Side-chain changes in a minibinder against a bacterial type I restriction enzyme R protein N-terminal domain-containing protein

The target was a bacterial type I restriction enzyme R protein N-terminal domain-containing protein.

Target sequence: MTGQADIAAYDNEGKLALVVEVKNKVGTDSEWAARMRRNILTHGLLPSVRFFLLALPDRFYLWKDKLLQHIEKPSYEINPAPFLKSYLEKVSVNPENLSNEGFQLLIISWLKLLQTRELPETLRQDSEWLVGSGLFDVIRNGRIISPAIL

Starting binder sequence: VIILSPADWEGLNPSDIKVAAQWLLFDNDDVPPGRDPGALSGWRKLFNQIKKYVKKNPKISPSDKALLLAILEDWFEVLEEEAAKAAKKKAAD

Backbone model:
């Protein structure tokens, strides 16, 4: 059986390392996110991966090395605004005002930029979730596919 | 390799434009023949046509339009940078 994800990243050895699911919902918390991840992985027939990112306009939730069958709290809860800032300031767009398709495209574009451009030094030093976790290296050195058939 | 021809661009809906933008962002192993400067002029024409259709399409919200146009410009900058790197590497060989 094969699943489908909004976005996937394969590492430099061709192994699936990241699944990203994008939802256009705001005002969530970690308990909601844990249940949502379990539902997405279970009903979406998605494989277990090292990194699972749930991307929302006002919050990112990242799981690293978490079990598939359990309701697991996120490893990290992140305010995405500083990381998306270069896009958002340039065009004066609030991500909450984008359509579902627009927001998904924003996330895809941001991930692609991580492959080609440097993070600002302040973000690099302060981003355990992205740099310290190893996620940045997976994204930067890998291949991003959207939509992904897993 | 080519998702859209010039004849296919008239009447595009927002979903078709998103697919084209995603293809340009993610299916770059199959960018038109080579990443040489000649291929860039073809890509610029395509980008300009997509931008024109995005601007004219009343079904795309102002926020989505602003984002789509910025993404297309940023992605073309990436293509230019990659072409410049390839040209610099070729000259050094």
């Amino acid at each position: 059986m094969t699943g489908q994800a909004d976005i996937a990243a394969y590492d430099n050895e061709g192994k699936l390392a990241l699944v990203v699911e994008v939802k256009n919902k705001v005002g969530t918390d970690s308990e909601w996110a844990a249940r949502m991840r379990r539902n997405i992985l279970t009903h979406g027939l998605l494989p277990s991966v090292r990194f699972f990112l749930l991307a929302l306009p006002d919050r990112f939730y990242l799981w690293k090395d978490k079990l598939l069958q359990h309701i697991e709290k996120p490893s990290y809860e992140i305010n995405p605004a500083p990381f998306l800032k270069s896009y958002l300031e340039k065009v004066s767009v609030n991500p909450e005002n984008l359509s579902n398709e627009g927001f998904q495209l924003l996330i895809i574009s941001w991930l692609k930029l991580l492959q080609t451009r440097e993070l600002p030094e302040t973000l690099r030093q302060d981003s355990e979730w992205l740099v310290g976790s190893g996620l940045f290296d997976v994204i930067r050195n890998g291949r991003i596919i959207s939509p992904a058939i897993l | 390799v080519i998702i859209l021809s010039p004849a296919d661009w008239e009447g595009l809906n927002p979903s078709d434009i998103k697919v084209a933008a995603q293809w340009l962002l993610f299916d770059n192993d199959d960018v038109p023949p080579g990443r040489d400067p000649g291929a860039l002029s073809g890509w610029r024409k395509l980008f300009n046509q997509i931008k024109k259709y995005v601007k004219k399409n009343p079904k795309i919200s102002p926020s989505d339009k602003a984002l789509l146009l910025a993404i297309l410009e940023d992605w073309f900058e990436v293509l230019e940078e990659e072409a410049a790197k390839a040209a610099k590497k070729k000259a050094a060989d």

All structures and effects on binding described here were computed, and none was tested by experiment.

The first variant carried p.Lys52Arg in helix 3 of the binder, where the lysine had no stable contact with the target. The mutation was predicted to be harmless but offered no advantage, and it was not kept. Arginine found no partner either, as might be expected of a charge-preserving exchange away from the interface.

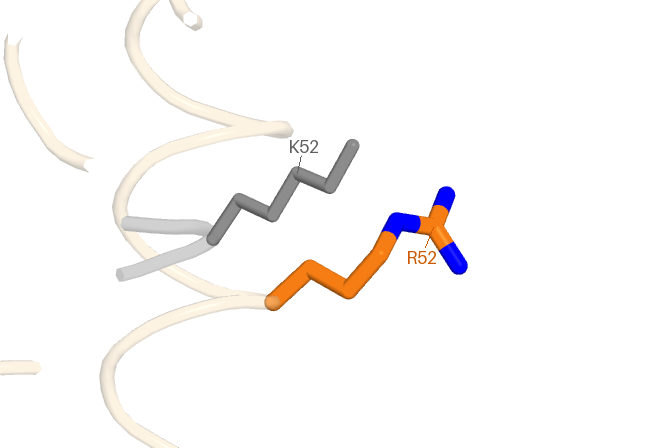
The binder's p.Lys52Arg site, with no target residue near enough to draw; close-ups show old side chains in gray, new ones in orange and target residues in blue. Dashes in these pictures mark polar contacts in a single prediction; the text counts only contacts that most of the models share.

In binder helix 4, p.Leu67Met replaced a leucine that lay against the target's Leu98, Gly102 and Leu106. The variant ranked level with the starting design, which remained in place. Methionine reached the same residues, suggesting that this greasy patch accepted a flexible hydrophobic chain without profiting from it.

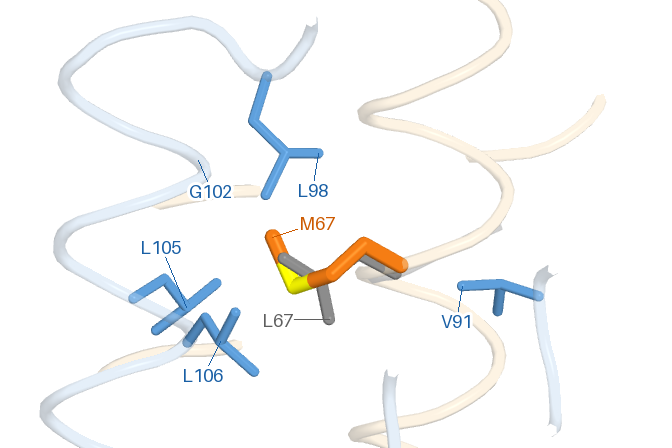
The p.Leu67Met site with target Val91, Leu98, Gly102, Leu105 and Leu106.

The mutation p.Asp64Val, in the same helix, removed an aspartate that hydrogen-bonded to both the backbone and the side chain of target Ser99. This variant was a poorer predicted binder and was discarded. It could not be placed reliably on the target. Valine has no side-chain atoms able to accept a hydrogen bond, so the loss of a polar anchor on the Ser99 loop was the likely cause.

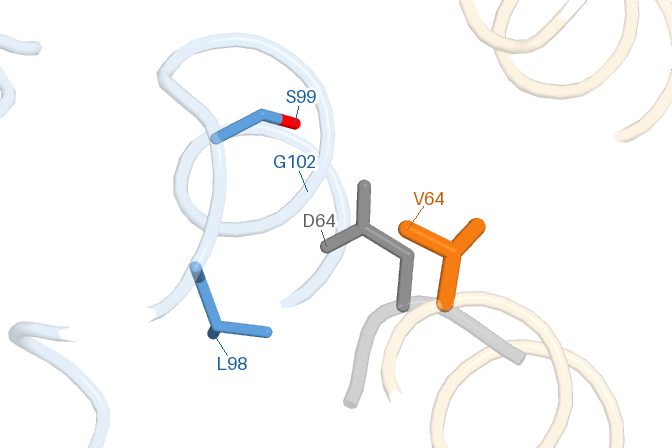
The p.Asp64Val site with target Leu98, Ser99 and Gly102.

The combination p.Asp27Trp/p.Asn28Glu/p.Leu67Asn altered a binder loop along with helix 4. In the loop, Asp27 had only grazed target Arg143 and Asn28 had no regular partner, while Leu67 covered the target's Leu98 patch. The variant ranked worse than the starting design and was dropped. Its binding position was uncertain. Placing a polar amide among the target's leucines may have been costly, but this could not be separated from the loop changes.

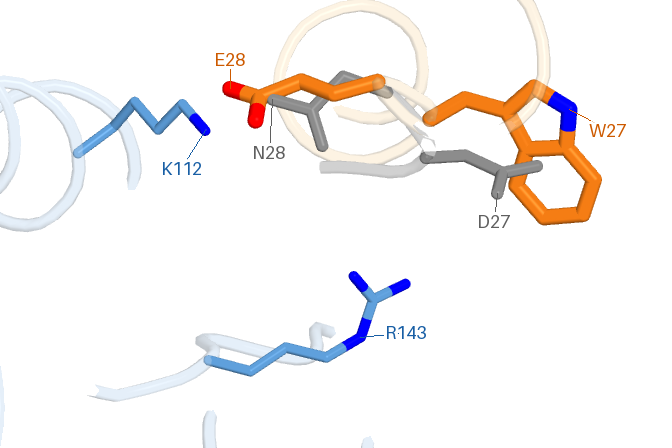
The p.Asp27Trp/p.Asn28Glu sites with target Lys112 and Arg143, the variant being superimposed on the earlier design's pose.

Further along helix 4, p.Asp74Ile replaced an aspartate that rested on target Tyr87 and formed a salt bridge with target Lys90. The modelled interaction became stronger, and this variant became the best design so far. Ile74 packed against Tyr87, Lys90 and Leu113 of the target, while the binder's Glu77 took over the pairing with Lys90. An aromatic ring, a leucine and the aliphatic stem of a lysine probably made better surroundings for a hydrocarbon than for a carboxylate. A hydrogen bond involving binder Leu25 and target Lys112, mediated by the backbone, disappeared without cancelling the gain.

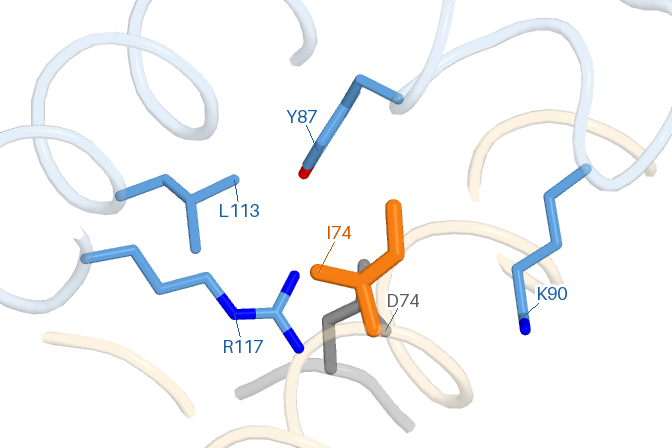
The p.Asp74Ile site with target Tyr87, Lys90, Leu113 and Arg117.

On this background, p.Trp75His shrank the neighbouring helix 4 residue, whose indole lay across target Lys112, Leu113 and Thr116. The ranking hardly moved, and the mutation was not adopted. Histidine held no lasting contact, but binder Leu25 now met target Ser109 and binder Val78 met target Thr116, which may have compensated for the missing ring surface.

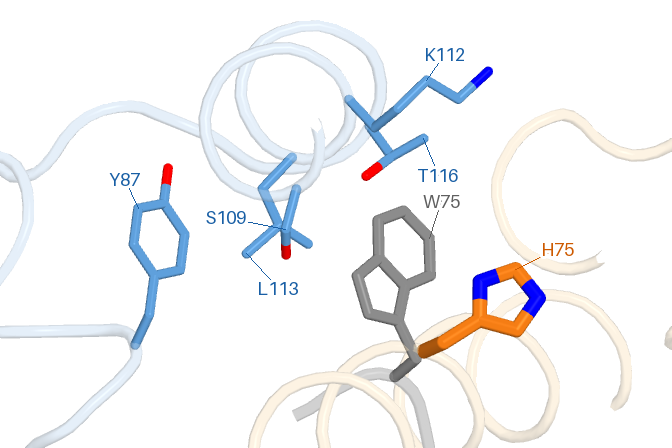
The p.Trp75His site with target Tyr87, Ser109, Lys112, Leu113 and Thr116.

One helical turn on, p.Val78Asn changed a valine in only light contact with target Leu113, Thr116 and Arg117. The mutation was predicted to be harmful, so valine stayed. Asn78 packed against Leu113 and hydrogen-bonded to Thr116, yet binder Trp75 lost its contact with Thr116 and binder Glu77 its salt bridge with Arg117. The new hydrogen bond apparently did not repay the disturbance around it and the cost of taking an amide out of water.

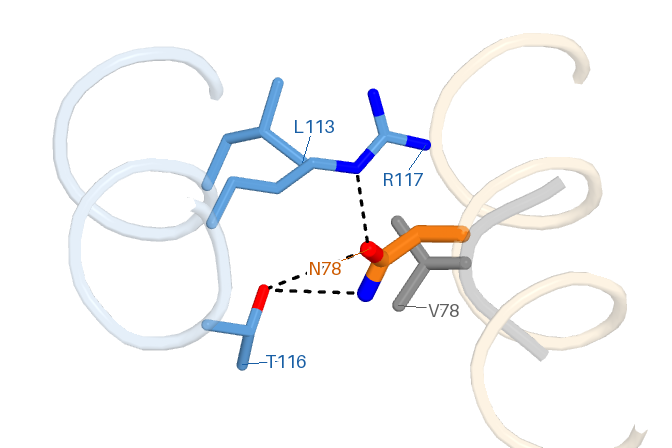
The p.Val78Asn site with target Leu113, Thr116 and Arg117.

With p.Glu81Ile, helix 4 gave up a glutamate that formed a salt bridge with target Arg117. The modelled interaction weakened relative to the best design so far, and the variant was set aside. Isoleucine made no persistent contact, and binder Trp75 again came away from target Thr116. In contrast to position 74, there seemed to be no hydrophobic surface within reach to make up for the lost charge pair.

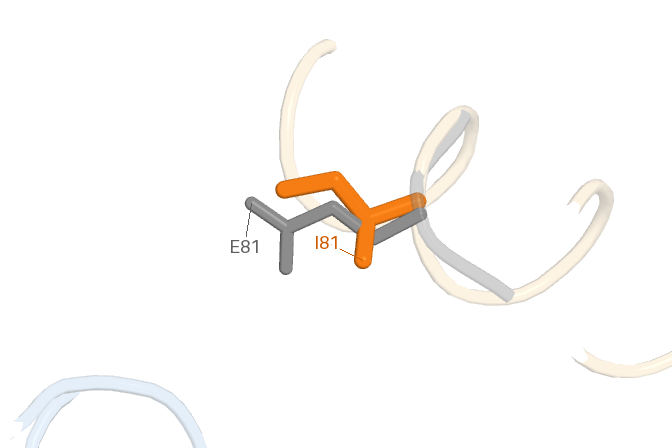
The p.Glu81Ile site, with the old binder superimposed on the new pose and no target residue near enough to draw.

The mutation p.Leu67Ile returned to the binder leucine that covered target Leu98, Gly102 and Leu106. The result was a better predicted binder, and Ile67 was carried forward alongside Ile74. The new side chain retained Leu98 and Leu106 but no longer touched Gly102, so the contacts alone did not explain the gain. Since methionine had made no difference earlier, the β-branched shape may have mattered more than hydrophobicity as such.

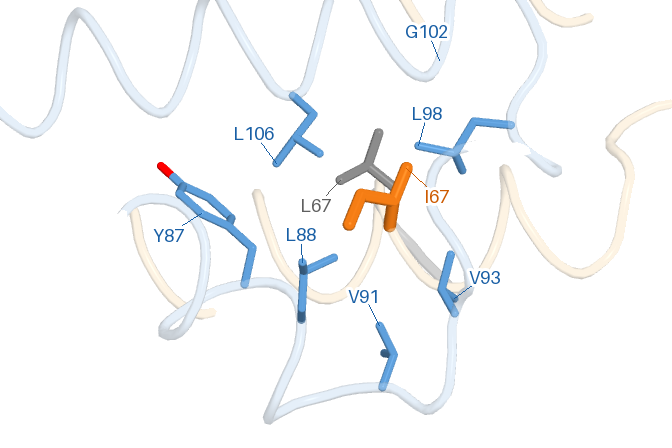
The p.Leu67Ile site with nearby target residues including Val91, Leu98, Gly102 and Leu106.

In binder helix 2, p.Val19Gly removed a side chain that had no consistent contact with the target. The mutation was predicted to be neutral and was not retained. Glycine was equally uninvolved, and although nearby Leu25 picked up contacts with target Ile108 and Lys112, these brought no net benefit.

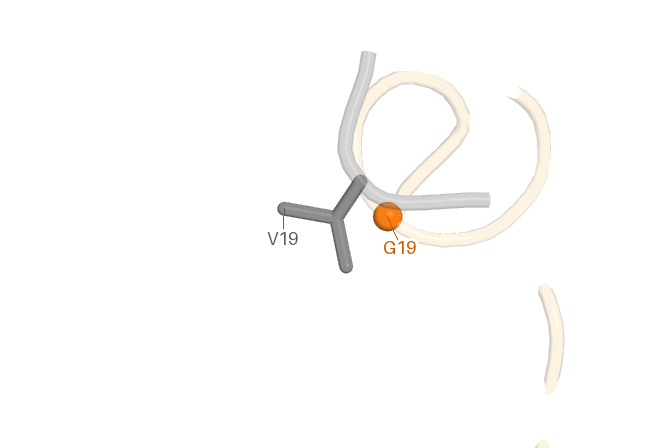
The p.Val19Gly site, with no target residue near enough to draw.

The variant p.Ala66Glu/p.Leu68Met/p.Trp75His made its changes within helix 4. In the best design so far, Ala66 touched target Val91, Leu68 had no stable contact, and Trp75 hydrogen-bonded to target Ser109 while lying on Lys112, Leu113 and Thr116. This variant ranked better, and all of its mutations were carried forward. Glu66 extended to the target loop, packing against Val91 and Val93 and hydrogen-bonding to the backbone and hydroxyl of Ser92. Met68 reached target Leu105, and His75 bonded to the backbone and side chain of Ser109 while remaining against Lys112 and Leu113. Elsewhere, binder Ser63 shifted from target Asn97 to Val93, and binder Glu73 paired with target Lys90. Each new side chain had a plausible role, but none could be credited individually, and histidine alone had been neutral on an earlier background.

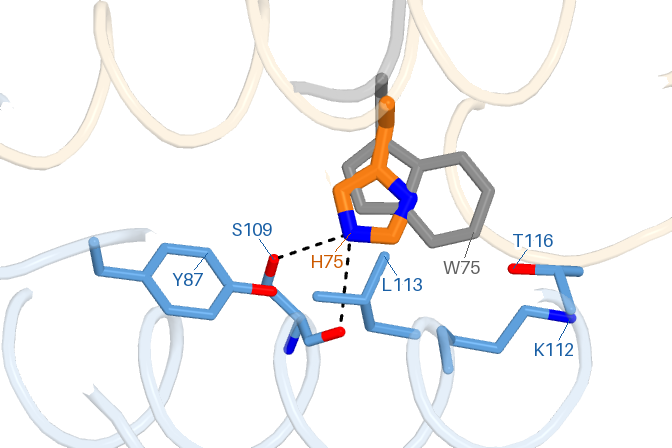
The p.Trp75His site within the combined variant, with target Tyr87, Ser109, Lys112, Leu113 and Thr116.

Next, p.Ala70Val enlarged a helix 4 alanine that sat against target Lys90. The modelled interaction was about as strong as before, and alanine was kept. Valine added contacts with target Tyr87 and Val91, but the binder's Glu73 lost its salt bridge, and its Ala21 and Leu25 parted from target Leu105 and Ser109, respectively. Local gains may have been offset by these losses.

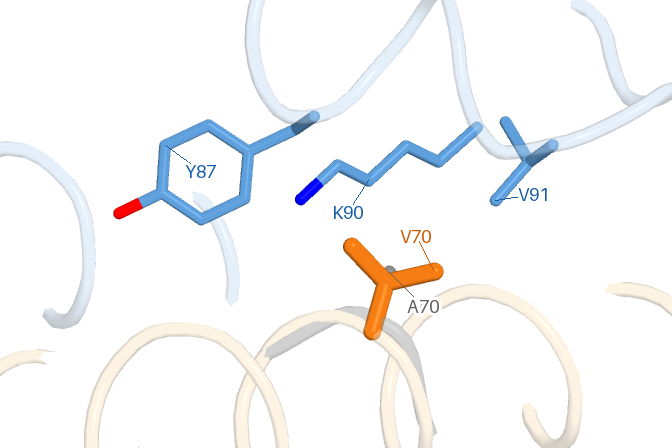
The p.Ala70Val site with target Tyr87, Lys90 and Val91.

The combination p.Leu25Phe/p.Ser63Ala/p.Glu77Lys spanned helices 2 and 4. Beforehand, Leu25 touched target Ser109, Ser63 touched target Val93, and Glu77 formed salt bridges with target Lys90 and Arg117. The variant ranked no better and no worse, and was not taken further. Ala63 preserved the Val93 contact, whereas Phe25 only brushed target Ile108 and Lys77 scarcely reached Arg117. Tolerance of this charge reversal suggested that the Glu77 salt bridges were dispensable here, although the accompanying mutations could have masked a cost.

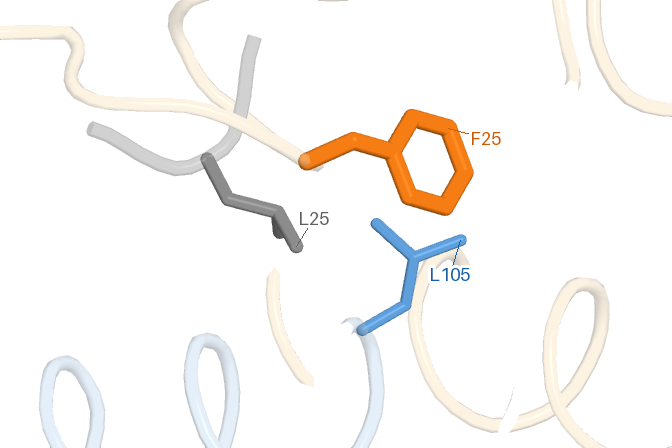
The p.Leu25Phe site with target Leu105, the old binder being superimposed on the new pose.

In p.Phe26Ile/p.Asp64Lys/p.Ile67Gly, the residues replaced were a loop phenylalanine in marginal contact with target Lys112, the helix 4 aspartate bonded to target Ser99, and the isoleucine on target Leu98 and Leu106. This was a far poorer predicted binder than the best design so far, and it was rejected. No dependable model of the complex emerged. Lysine could not accept hydrogen bonds as aspartate had, and glycine left no side chain to cover the leucines while probably loosening the helix. The share of each mutation was unknown, though the result agreed with the earlier one for p.Asp64Val.

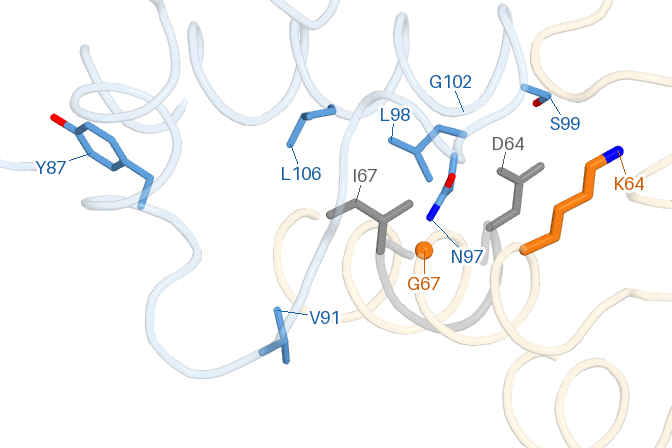
The p.Asp64Lys/p.Ile67Gly sites with nearby target residues including Leu98, Ser99, Gly102 and Leu106.

Back in helix 2, p.Ala21Ile replaced an alanine that touched target Leu105. The mutation was predicted to be helpful and was incorporated into the best design so far. Isoleucine contacted the same leucine, while binder Gln22 also settled against Leu105 and binder Phe26 reached target Ser146. The larger hydrophobic side chain probably filled the space beside Leu105 more fully and helped to seat this helix.

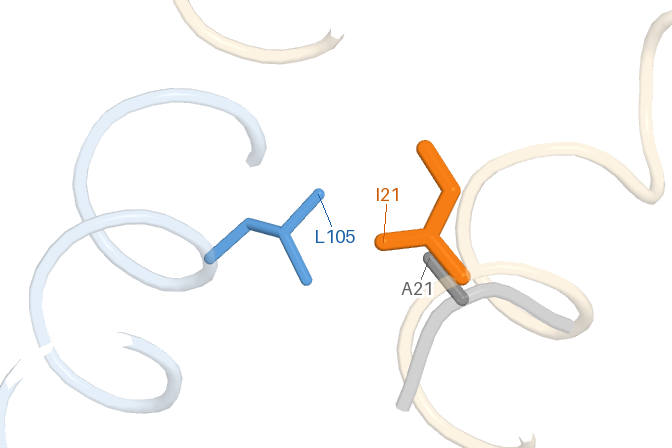
The p.Ala21Ile site with target Leu105.

With Ile21 present, p.Ala70Val was tried again on the alanine facing target Lys90. The ranking was essentially unchanged, and the mutation was left out. Valine once more added target Tyr87 and Val91, this time as binder Ile74 lost contact with Lys90. On both backgrounds, extra bulk here seemed to redistribute contacts without improving the overall fit.

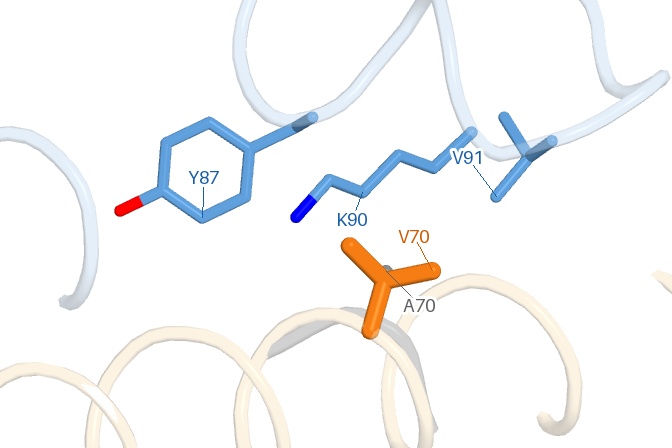
The p.Ala70Val site on the Ile21 background, with target Tyr87, Lys90 and Val91.

The helix 2 mutation p.Gln22Glu changed a glutamine that lay on target Leu105 and Ile108 and hydrogen-bonded to the backbone of target Ser146. It was predicted to be harmless, with no gain to justify keeping it. Glutamate, which has nearly the same shape, maintained the packing but lost the hydrogen bond, implying that this bond contributed little.

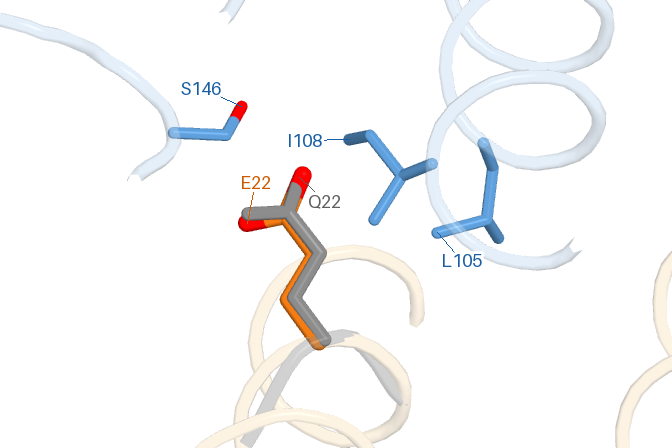
The p.Gln22Glu site with target Leu105, Ile108 and Ser146.

Earlier in the same helix, p.Ser15Gly removed a serine with no sustained target contact. The variant was a comparable predicted binder, and serine was retained. Glycine made no steady contact either, consistent with a position outside the binding surface.

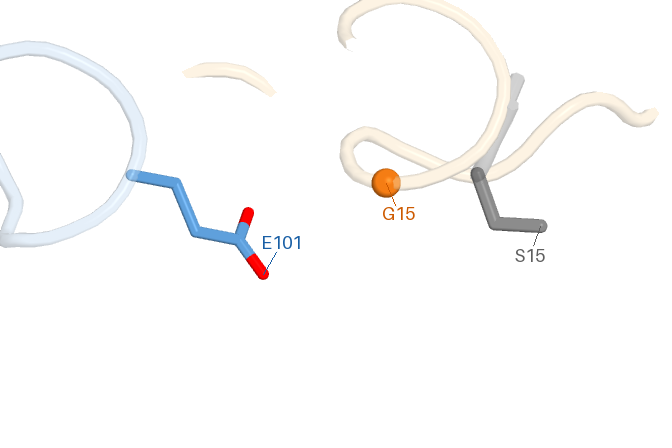
The p.Ser15Gly site with target Glu101, the old binder being superimposed on the new pose.

The best design overall was therefore p.Ala21Ile/p.Ala66Glu/p.Leu67Ile/p.Leu68Met/p.Asp74Ile/p.Trp75His. It ranked far better than the starting design, and its interface was modelled with confidence.

Final binder sequence: VIILSPADWEGLNPSDIKVAIQWLLFDNDDVPPGRDPGALSGWRKLFNQIKKYVKKNPKISPSDKEIMLAILEIHFEVLEEEAAKAAKKKAAD

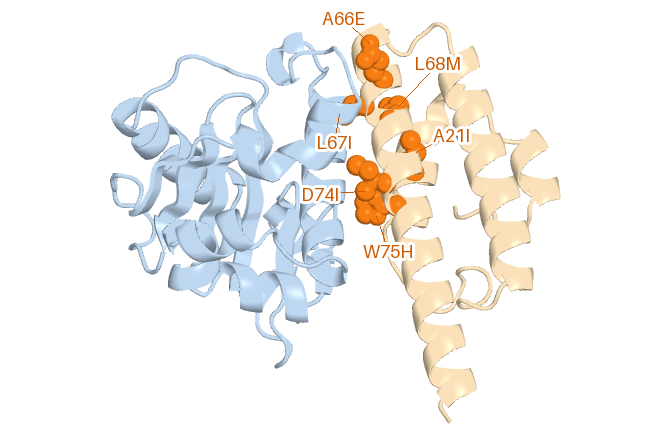
The whole final complex, with the target in pale blue, the binder in pale orange and side chains that differ from the start as orange spheres.

Taken together, the predictions favored a binder that laid hydrophobic side chains from helices 4 and 2 along the target's helical face. Isoleucine was preferred at binder position 74, against Tyr87, Lys90 and Leu113; at 67, against Leu98 and Leu106; and at 21, against Leu105. The unchanged Ile71 and the new Met68 also lay on target Leu105, and Phe26 covered target Ile108 and Ile144. Around this core, the models favored acidic residues at binder position 64, for hydrogen bonding to Ser99, and at 81, for pairing with Arg117. Glu66 at the target's Ser92 loop, Met68, and His75 at target Ser109 were supported only as a group.

The predictions argued against replacing either Asp64 or Glu81 with a hydrophobic residue, against exchanging Val78 for asparagine and, less directly, against a polar or absent side chain at 67. Added bulk at 70 and the changes tried at 15, 19, 22 and 52 brought no expected benefit. A side chain's match to its surroundings appeared to count for more than simply adding contacts.